The target is a response regulator receiver domain-containing protein from Bacillota.

Target sequence: MKILYIEDELDKANQVKMAITNYLNDVDVCIKMSYTTGIIAIKKNCYDVILIDMSLPLYDVKYDSDEDNDFETFAGIDIMKEMDRIGNKTAVIVITAFDVLGKNDKQVNIKQLDKDIKNEFGNQYLGIVQYDSSSLEWHQILINYIKKVHDENITSR

Starting binder sequence: QSEDEKALEKIYEEKDALDEIKYAILDELDEVDDDDDEEEEELVEMLEVVLDERKKLYRKARKVLRRMRRRRRRRRRRRQ

Folding the sequences together gives this model.
Amino acid sequence: MKILYIEDELDKANQVKMAITNYLNDVDVCIKMSYTTGIIAIKKNCYDVILIDMSLPLYDVKYDSDEDNDFETFAGIDIMKEMDRIGNKTAVIVITAFDVLGKNDKQVNIKQLDKDIKNEFGNQYLGIVQYDSSSLEWHQILINYIKKVHDENITSR
Amino acid sequence: QSEDEKALEKIYEEKDALDEIKYAILDELDEVDDDDDEEEEELVEMLEVVLDERKKLYRKARKVLRRMRRRRRRRRRRRQ
């Protein structure tokens, strides 16, 4: 199984990669640390699943407004839009950190983000994982999403 | 239509124009020979310029939206 992980925070990227390789055998995790290097990897290679961080430093105007806003401040949204534009149907998992999104108010925003991504990208988007460096709960959630891809690939043979 | 609404409309138009350029660059990247590192590097550099200009537009839009929210809050207070 080949996994592409697009994440600009090196410590988080290494922790997520270690979690995947510690729980799963025969998985190759490729890390790209920008929108541009991630897009090039998607265009040049085939992956079974793509992990995308939405905690990048781009401003999120959409989540500060009561109004509908088409500005995309997350590189991950731009990546998924390019995949959709070129017909790349690879499964996508979003990984985000509470520390970037804040506290209780950001939890509401994360639920809205999950809903918006599902509405726009449909079944290609598997779901959102809330990364928390102080807990291990997100490990099992992430591993369960990845296992769904593996099980679906076996049954669709 | 307020001055803030006109400013946002212009920002969205500029964003759309930048996105058209972005998509043209991305289409050219699909056609680059895997061995042609120089052409790929040129296209990547152009893409990074476009992405930086989009970032500036996001910051500009955020300022306008904050101003509009402050005006809405002031109107609510005056009704009380």
């Amino acid at each position: 199984m080949k996994i592409l992980y697009i994440e600009d925070e090196l410590d988080k990227a290494n922790q997520v990669k270690m979690a995947i390789t510690n729980y799963l055998n025969d998985v190759d995790v490729c890390i790209k640390m920008s929108y541009t290097t991630g897009i090039i990897a998607i265009k040049k290679n085939c992956y079974d699943v793509i992990l995308i961080d939405m905690s990048l430093p781009l401003y999120d105007v959409k989540y500060d407004s009561d109004e509908d806003n088409d500005f995309e401040t997350f590189a991950g949204i731009d990546i998924m839009k390019e995949m959709d534009r070129i017909g790349n149907k690879t499964a996508v998992i979003v990984i985000t950190a509470f520390d970037v999104l804040g506290k209780n108010d950001k939890q509401v925003n994360i639920k809205q983000l999950d809903k918006d991504i599902k509405n726009e990208f449909g079944n290609q988007y598997l779901g959102i994982v809330q990364y928390d460096s102080s807990s291990l709960e997100w490990h099992q959630i992430l591993i369960n999403y990845i296992k769904k891809v593996h099980d679906e690939n076996i049954t669709s043979r | 239509q307020s001055e803030d609404e006109k400013a946002l409309e212009k920002i969205y138009e500029e964003k759309d124009a930048l996105d058209e350029i972005k998509y043209a660059i991305l289409d050219e990247l699909d056609e680059v020979d895997d061995d042609d590192d120089e052409e790929e590097e040129e296209l990547v550099e152009m893409l990074e310029v476009v992405l930086d200009e989009r970032k500036k537009l996001y910051r500009k839009a955020r300022k306008v939206l904050r101003r509009m929210r402050r005006r809405r809050r002031r109107r609510r207070r005056r009704r009380q």

Every structure and every effect on binding described here is computed, not measured.

## Design 1

How does the binder with Y12→R, E48→D and R69→K stack up against the baseline, here the starting sequence?

Prediction: Behind it. In helix 1, R12 still lies against target F71 and adds a salt bridge to target D70. In helix 2, the shorter D48 keeps the hydrogen bond to target T36, while K69 stays peripheral. Binder L26 and D30 stop packing against target K43, which may outweigh the gains.

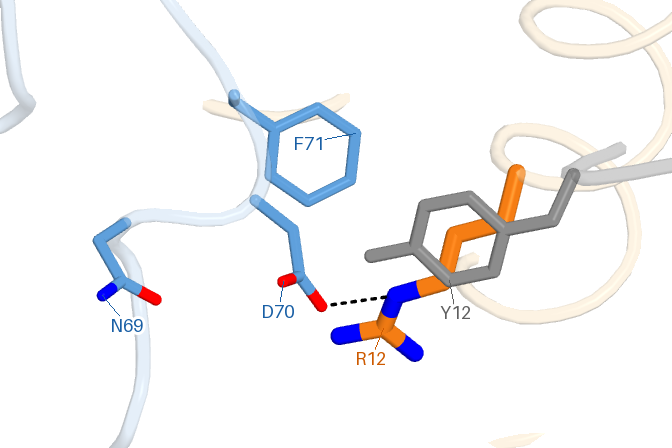
Y12→R, with the old side chain gray, the new one orange, and target N69, D70 and F71 blue. Only one of the repeated predictions is pictured each time, with dashes for its possible hydrogen bonds; the description keeps to bonds found in a majority of the models.

## Design 2

Do D27→Y, D30→G and R69→Y improve affinity for the target?

Prediction: No, affinity drops sharply, and no reliable binding position emerges. In the baseline, the helix 1 aspartates D27 and D30 pair with target R85 and K43, while R69 only grazes the target. Losing both salt bridges is a plausible cause, and glycine may also loosen the helix.

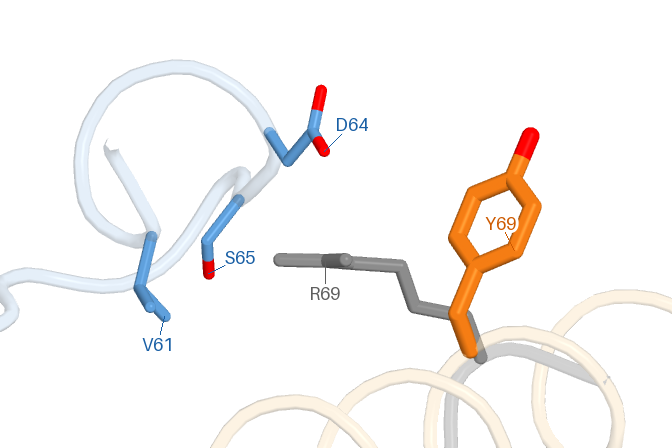
R69→Y, laid onto the baseline pose, near target V61, D64 and S65.

## Design 3

Rank E48→H, L65→A and R69→M against the baseline: which design binds more strongly?

Prediction: The baseline. H48 keeps the hydrogen bond to target T36 and rests against target Y59, while A65 and M69 make no lasting contact. The binder shifts, however, and its I11, Y12 and K15 lose hold of target F71. Uncovering that aromatic ring may be the cost.

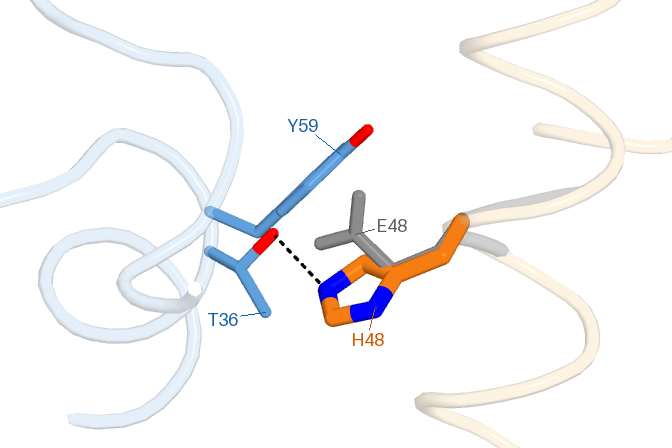
E48→H beside target T36 and Y59, with the old binder laid onto the new pose.

## Design 4

How does the variant with Y23→M, D34→Y and R69→K compare with the baseline on binding?

Prediction: It falls behind. Binder Y23 lies against target R85, which methionine hardly reaches, and positions 34 and 69 contribute little contact before or after. A flat ring suits arginine's flat charged group, so its loss is a reasonable suspect.

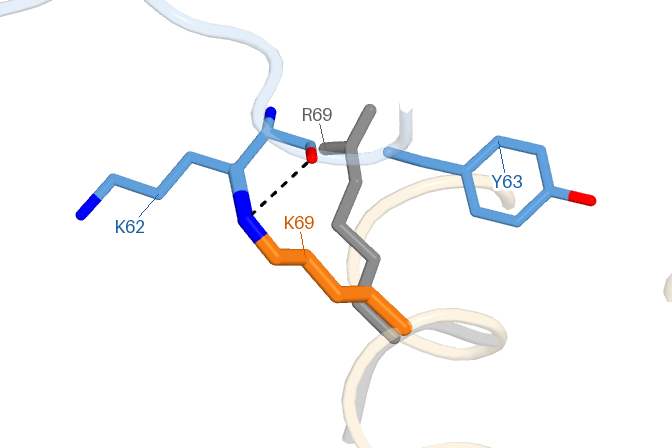
R69→K near target K62 and Y63, with the old binder laid onto the new pose.

## Design 5

Can you tell whether A7→L, V44→A and E45→S improve affinity?

Prediction: Yes, affinity improves, and this design becomes the baseline. Binder positions 7 and 45 stay off the interface. V44 presses against target T36, whereas A44 only brushes T36 and I40. The binder shifts, bringing its L29 onto target I40 and K43, and its E40 onto target I40. The smaller side chain may let both helices settle there.

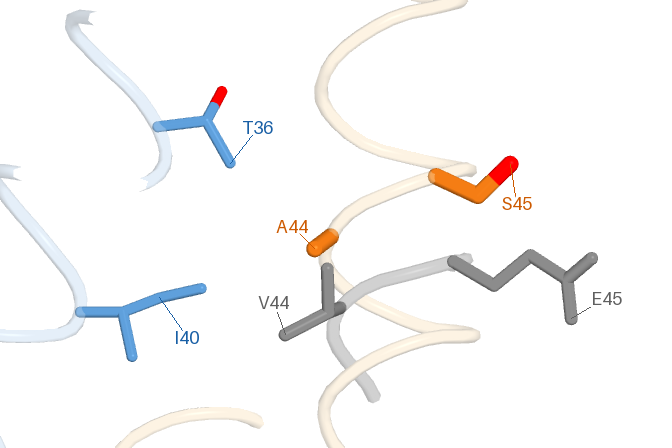
V44→A and E45→S, with target T36 and I40.

## Design 6

Which binds more strongly, the baseline or the variant with A44→L, R54→L and L57→F?

Prediction: The baseline, by far. The variant cannot be placed with confidence. Of these helix 2 residues, A44 sits lightly by target T36 and I40, R54 now just grazes target Y59, and L57 has no lasting partner. Leucine may crowd position 44, although no edit is tested alone.

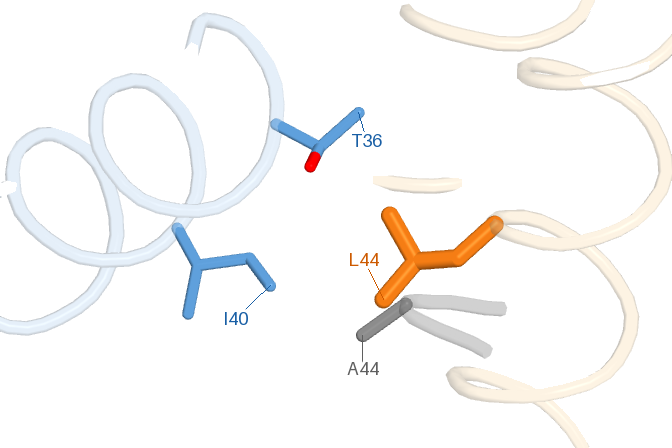
A44→L beside target T36 and I40.

## Design 7

How do K22→H and L47→A stack up against the baseline on binding?

Prediction: Far behind it, with no dependable bound arrangement. In the baseline, K22 forms a salt bridge with target D78, and L47 covers target T36. Mostly neutral histidine is a poor substitute for lysine's charge, and alanine probably leaves a hollow. Either loss could matter.

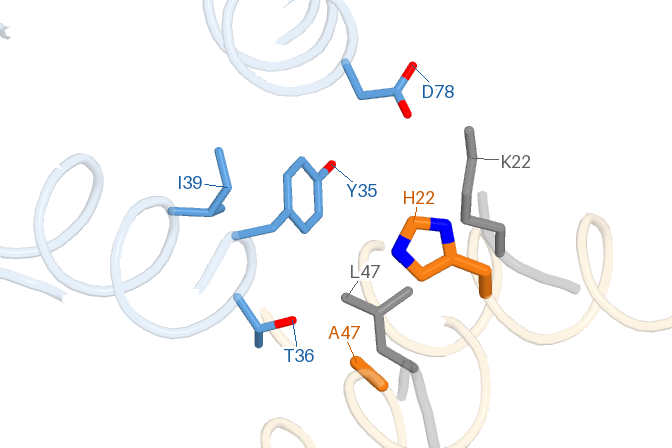
L47→A and K22→H, with target Y35, T36, I39 and D78.

## Design 8

Does affinity improve with Y12→H and L51→V?

Prediction: No, it drops. Binder position 12 has no steady partner in either pose. In helix 2, L51 spans target Y35 and L58, but V51 reaches only Y35, and the binder shifts. This hydrophobic patch seems to need leucine's length.

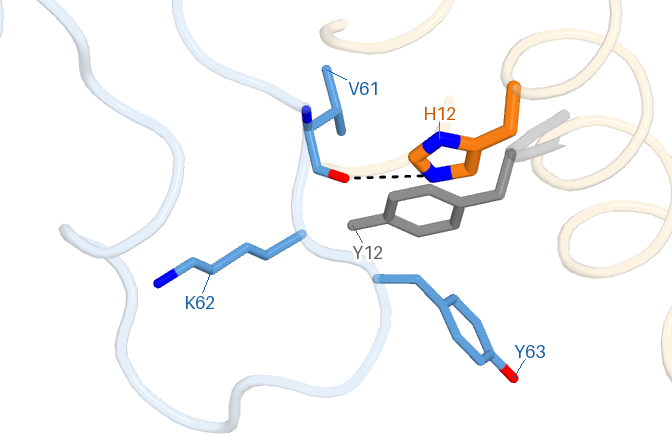
Y12→H, with target V61, K62 and Y63.

## Design 9

Rank A17→D with Y58→F against the baseline: which binds more strongly?

Prediction: Neither; they look equivalent, so the baseline stays. Binder position 17 lies away from the interface. Y58 rests against target Y59, D60 and E72, while F58 meets target F71 and E72. The tyrosine hydroxyl appears dispensable, perhaps because the ring finds other packing.

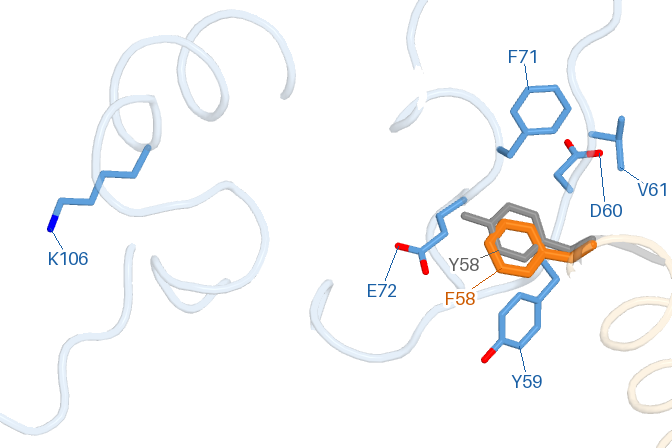
Y58→F among target Y59, D60, F71 and E72.

## Design 10

Where do I11→L, Y58→M and A61→G put binding relative to the baseline?

Prediction: Ahead of it, and all three edits carry forward. The binder shifts, with L8, L11 and M58 gathering around target F71 and G61 just brushing it. M58 also meets target T73. Binder Y12 gains a hydrogen bond to target D70, and R62 one to the backbone of target F71. Flexible methionine and tiny glycine may together make room for the ring.

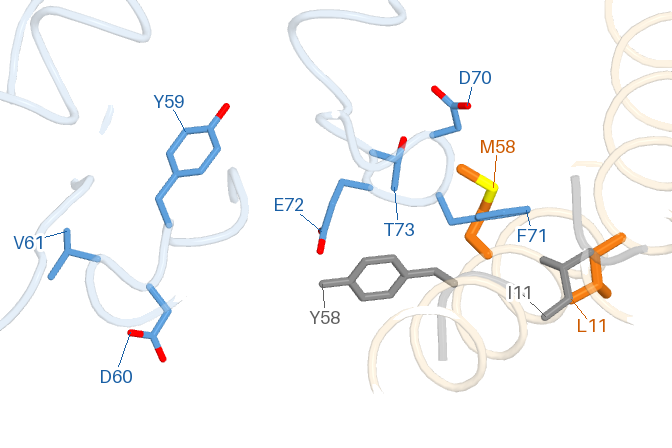
Y58→M and I11→L, with target Y59, D60, F71, E72 and T73.

## Design 11

Would A44→Q, L51→V and R69→N raise affinity?

Prediction: No, it falls steeply. Q44 packs against target T36 and I40, which alanine only skims, but binder E40 loses target I40 and E48 loses its hydrogen bond to target T36. Bulk at 44 may wedge its neighbours away. V51 retains target Y35, while N69 gives up arginine's salt bridge to target E67.

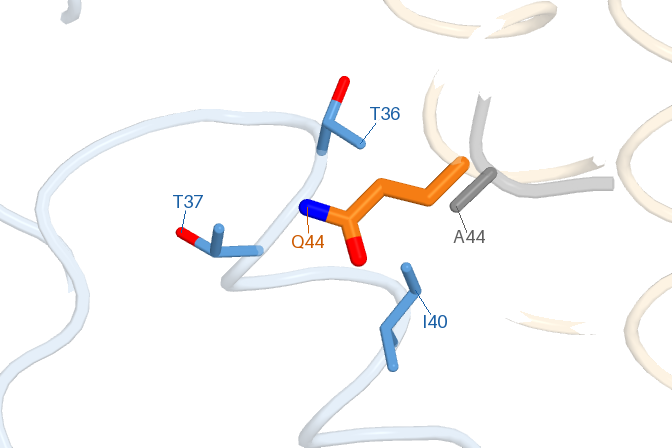
A44→Q beside target T36, T37 and I40.

## Design 12

Set L8→T, D30→F and L47→M against the baseline: which design binds more tightly?

Prediction: The baseline, by a wide margin. The smaller, polar T8 nearly loses target F71. F30 lies against target K43 and I86 but cannot keep the salt bridge to K43, and M47 still covers target T36. Thinner packing around F71 may contribute, though the contacts single out no edit.

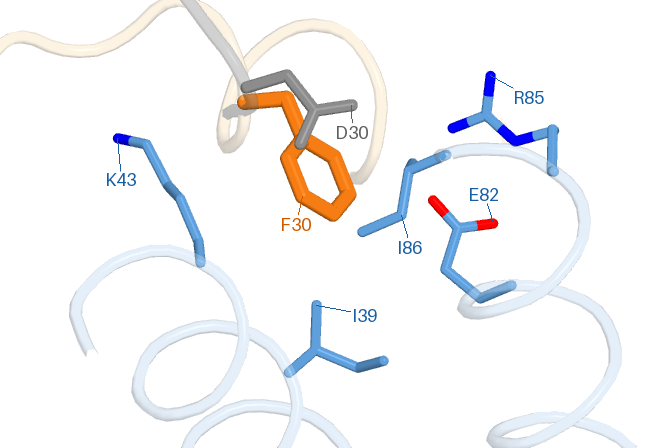
D30→F among target K43, E82, R85 and I86.

## Design 13

How does binding with D34→Y, M58→V and R62→N measure up to the baseline?

Prediction: It comes in behind. In the binder's loop, Y34 gains packing and a backbone hydrogen bond with target K44. V58 keeps target F71 but trades T73 for E72. The short N62 loses the hydrogen bond to the F71 backbone, and binder Y12 releases target D70. A looser grip on this target loop probably outweighs the gain.

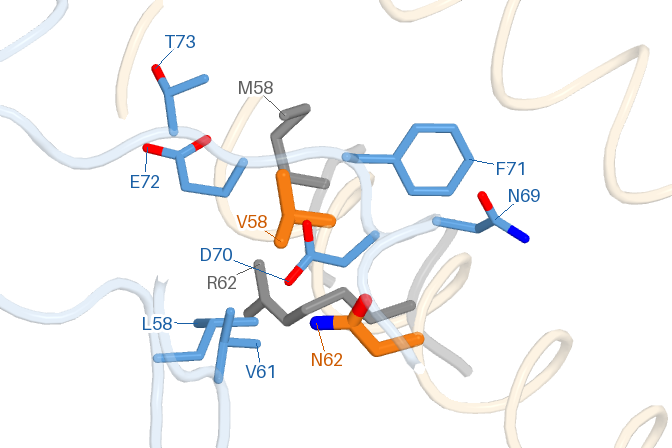
R62→N and M58→V, with target D70, F71, E72 and T73.

## Design 14

Do D30→Q and K55→Q improve this binder's affinity?

Prediction: Yes, it improves, and both edits join the baseline. Q30 gives up a salt bridge to target K43 but packs against K43 and I86, and removes a negative charge near target E82. Binder V32 and D34 now engage K43 through a backbone hydrogen bond and a salt bridge. Q55, unlike the lysine, settles on target L58. Both reduced repulsion and added packing may help.

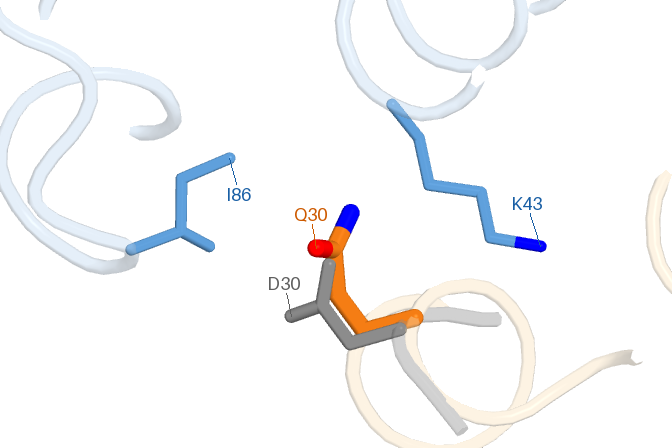
D30→Q beside target K43 and I86.

## Design 15

Rank L29→E with R59→K against the baseline: which holds the target more strongly?

Prediction: The baseline, by a long way; the variant finds no convincing placement. L29 normally lies against target I40, a hydrophobic partner ill suited to glutamate. R59 pairs with target D60, and lysine keeps the charge with less reach. Chemistry points more toward position 29, but the effects are not separated.

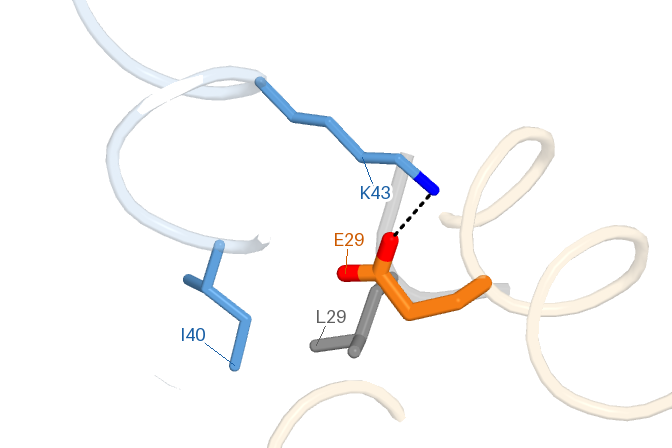
L29→E beside target I40 and K43.

## Design 16

How does the variant with K22→T, D37→E and L57→V fare against the baseline on binding?

Prediction: It trails. K22 only grazes target D78, and T22 loses even that. Position 37 stays clear of the target, and 57 skims target F71 either way. Elsewhere, binder L47 loses target Y35, while L51 and D52 lose target L58. The edited residues' own contacts do not explain the result.

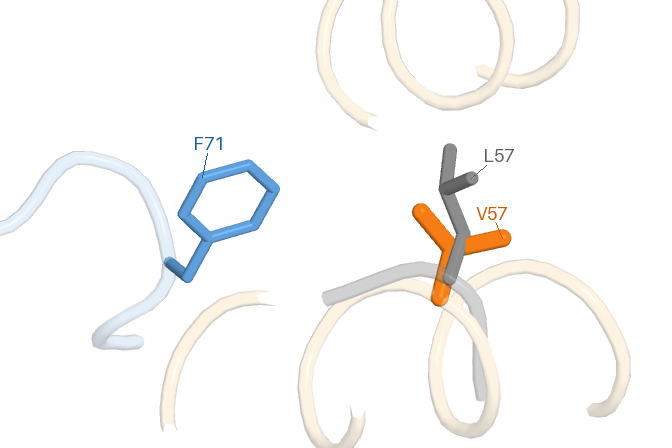
L57→V near target F71.

## Design 17

Is affinity improved by D33→N, E40→R and R62→K?

Prediction: No, it drops. R40 still packs against target I40, but replaces a salt bridge to target K44 with likely repulsion. K62 pairs with target E72, abandoning arginine's contacts with target D60, N69 and F71. Either change could hurt, whereas N33 loses only a faint touch on target K43.

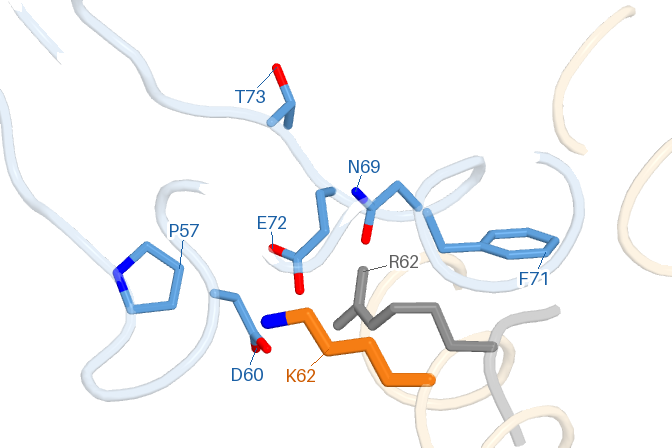
R62→K among target D60, N69, F71 and E72.

## Design 18

Which is the stronger binder, the variant with E40→V, D52→E and M58→Q or the baseline?

Prediction: The baseline. V40 keeps target I40 but cannot form the salt bridge to target K44, and E52 leaves target L58. Q58 hydrogen-bonds to the backbone of target F71 and T73 in place of methionine's packing, while binder R62 lets go of target D60 and F71. The new polar bonds apparently do not repay these losses.

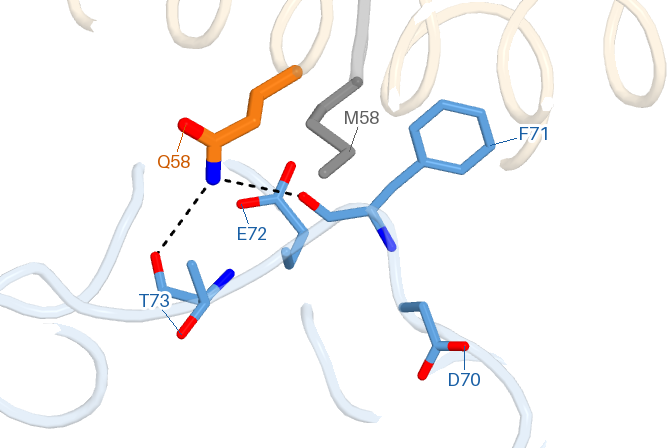
M58→Q beside target D70, F71, E72 and T73.

## Design 19

How do Y12→W, L47→I and R62→D stack up against the baseline on binding?

Prediction: Behind it. W12 keeps target F71 but loses tyrosine's hydrogen bond to target D70. I47, branched closer to the backbone than leucine, scarcely reaches target Y35 and T36. D62 forfeits arginine's hold on target D60 and F71 and puts a negative charge near target E72. Each edit has a plausible cost.

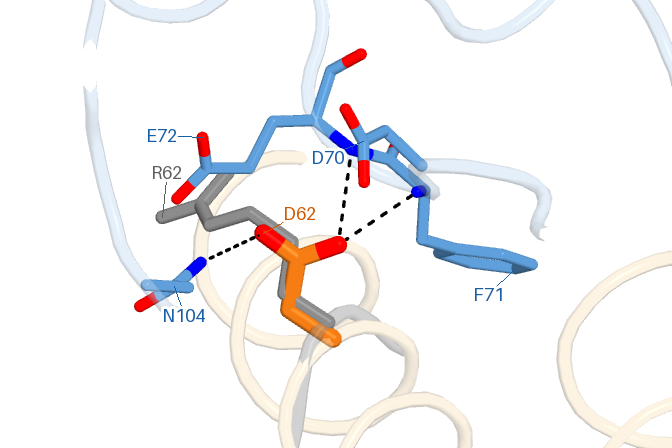
R62→D near target D70, F71 and E72, with the old binder laid onto the new pose.

## What this target wants

The best design is design 14, predicted to bind far better than the start, with a confidently modelled interface. It carries A7→L, I11→L, D30→Q, V44→A, E45→S, K55→Q, Y58→M and A61→G.

Final sequence: QSEDEKLLEKLYEEKDALDEIKYAILDELQEVDDDDDEEEEELASMLEVVLDERQKLMRKGRKVLRRMRRRRRRRRRRRQ

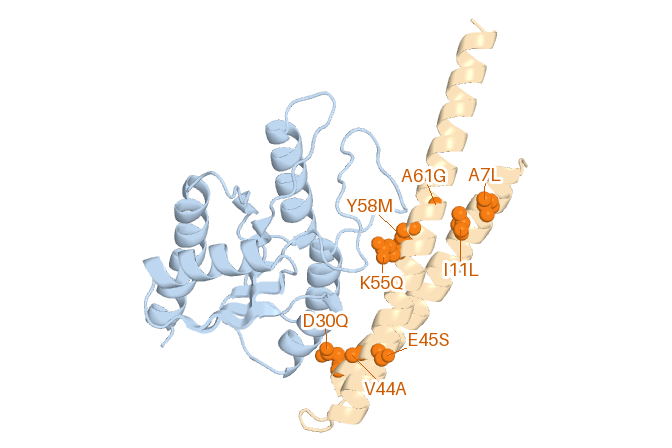
The final complex, with the target pale blue, the binder pale orange, and side chains that differ from the start as orange spheres.

Because the edits come in groups, the preferences at individual positions are inferences.

Around target F71, the predictions favor a hydrophobic cradle of binder L8, L11, Y12, M58 and L65, with Y12 also hydrogen-bonding to target D70. The nearby acidic residues suit arginines: binder R59 and R62 for target D60, and R69 and R73 for target E67. Every design that replaces R62 is predicted to bind more weakly, even with lysine.

Along target Y35, T36, I40 and L58, the predictions favor leucines at binder positions 29, 47 and 51, a small residue at 44, and E48 as a hydrogen-bond partner for T36. Binder D27, D34 and E40 supply acids for target R85, K43 and K44, and Y23 adds a ring against R85. At binder position 30, close to target E82, neutral glutamine fares best among the residues tried.

The predictions disfavor bulk at binder position 44, shorter or beta-branched side chains at 47 and 51, polar replacements at 8, 29 and 58, and charge reversals at 40 and 62.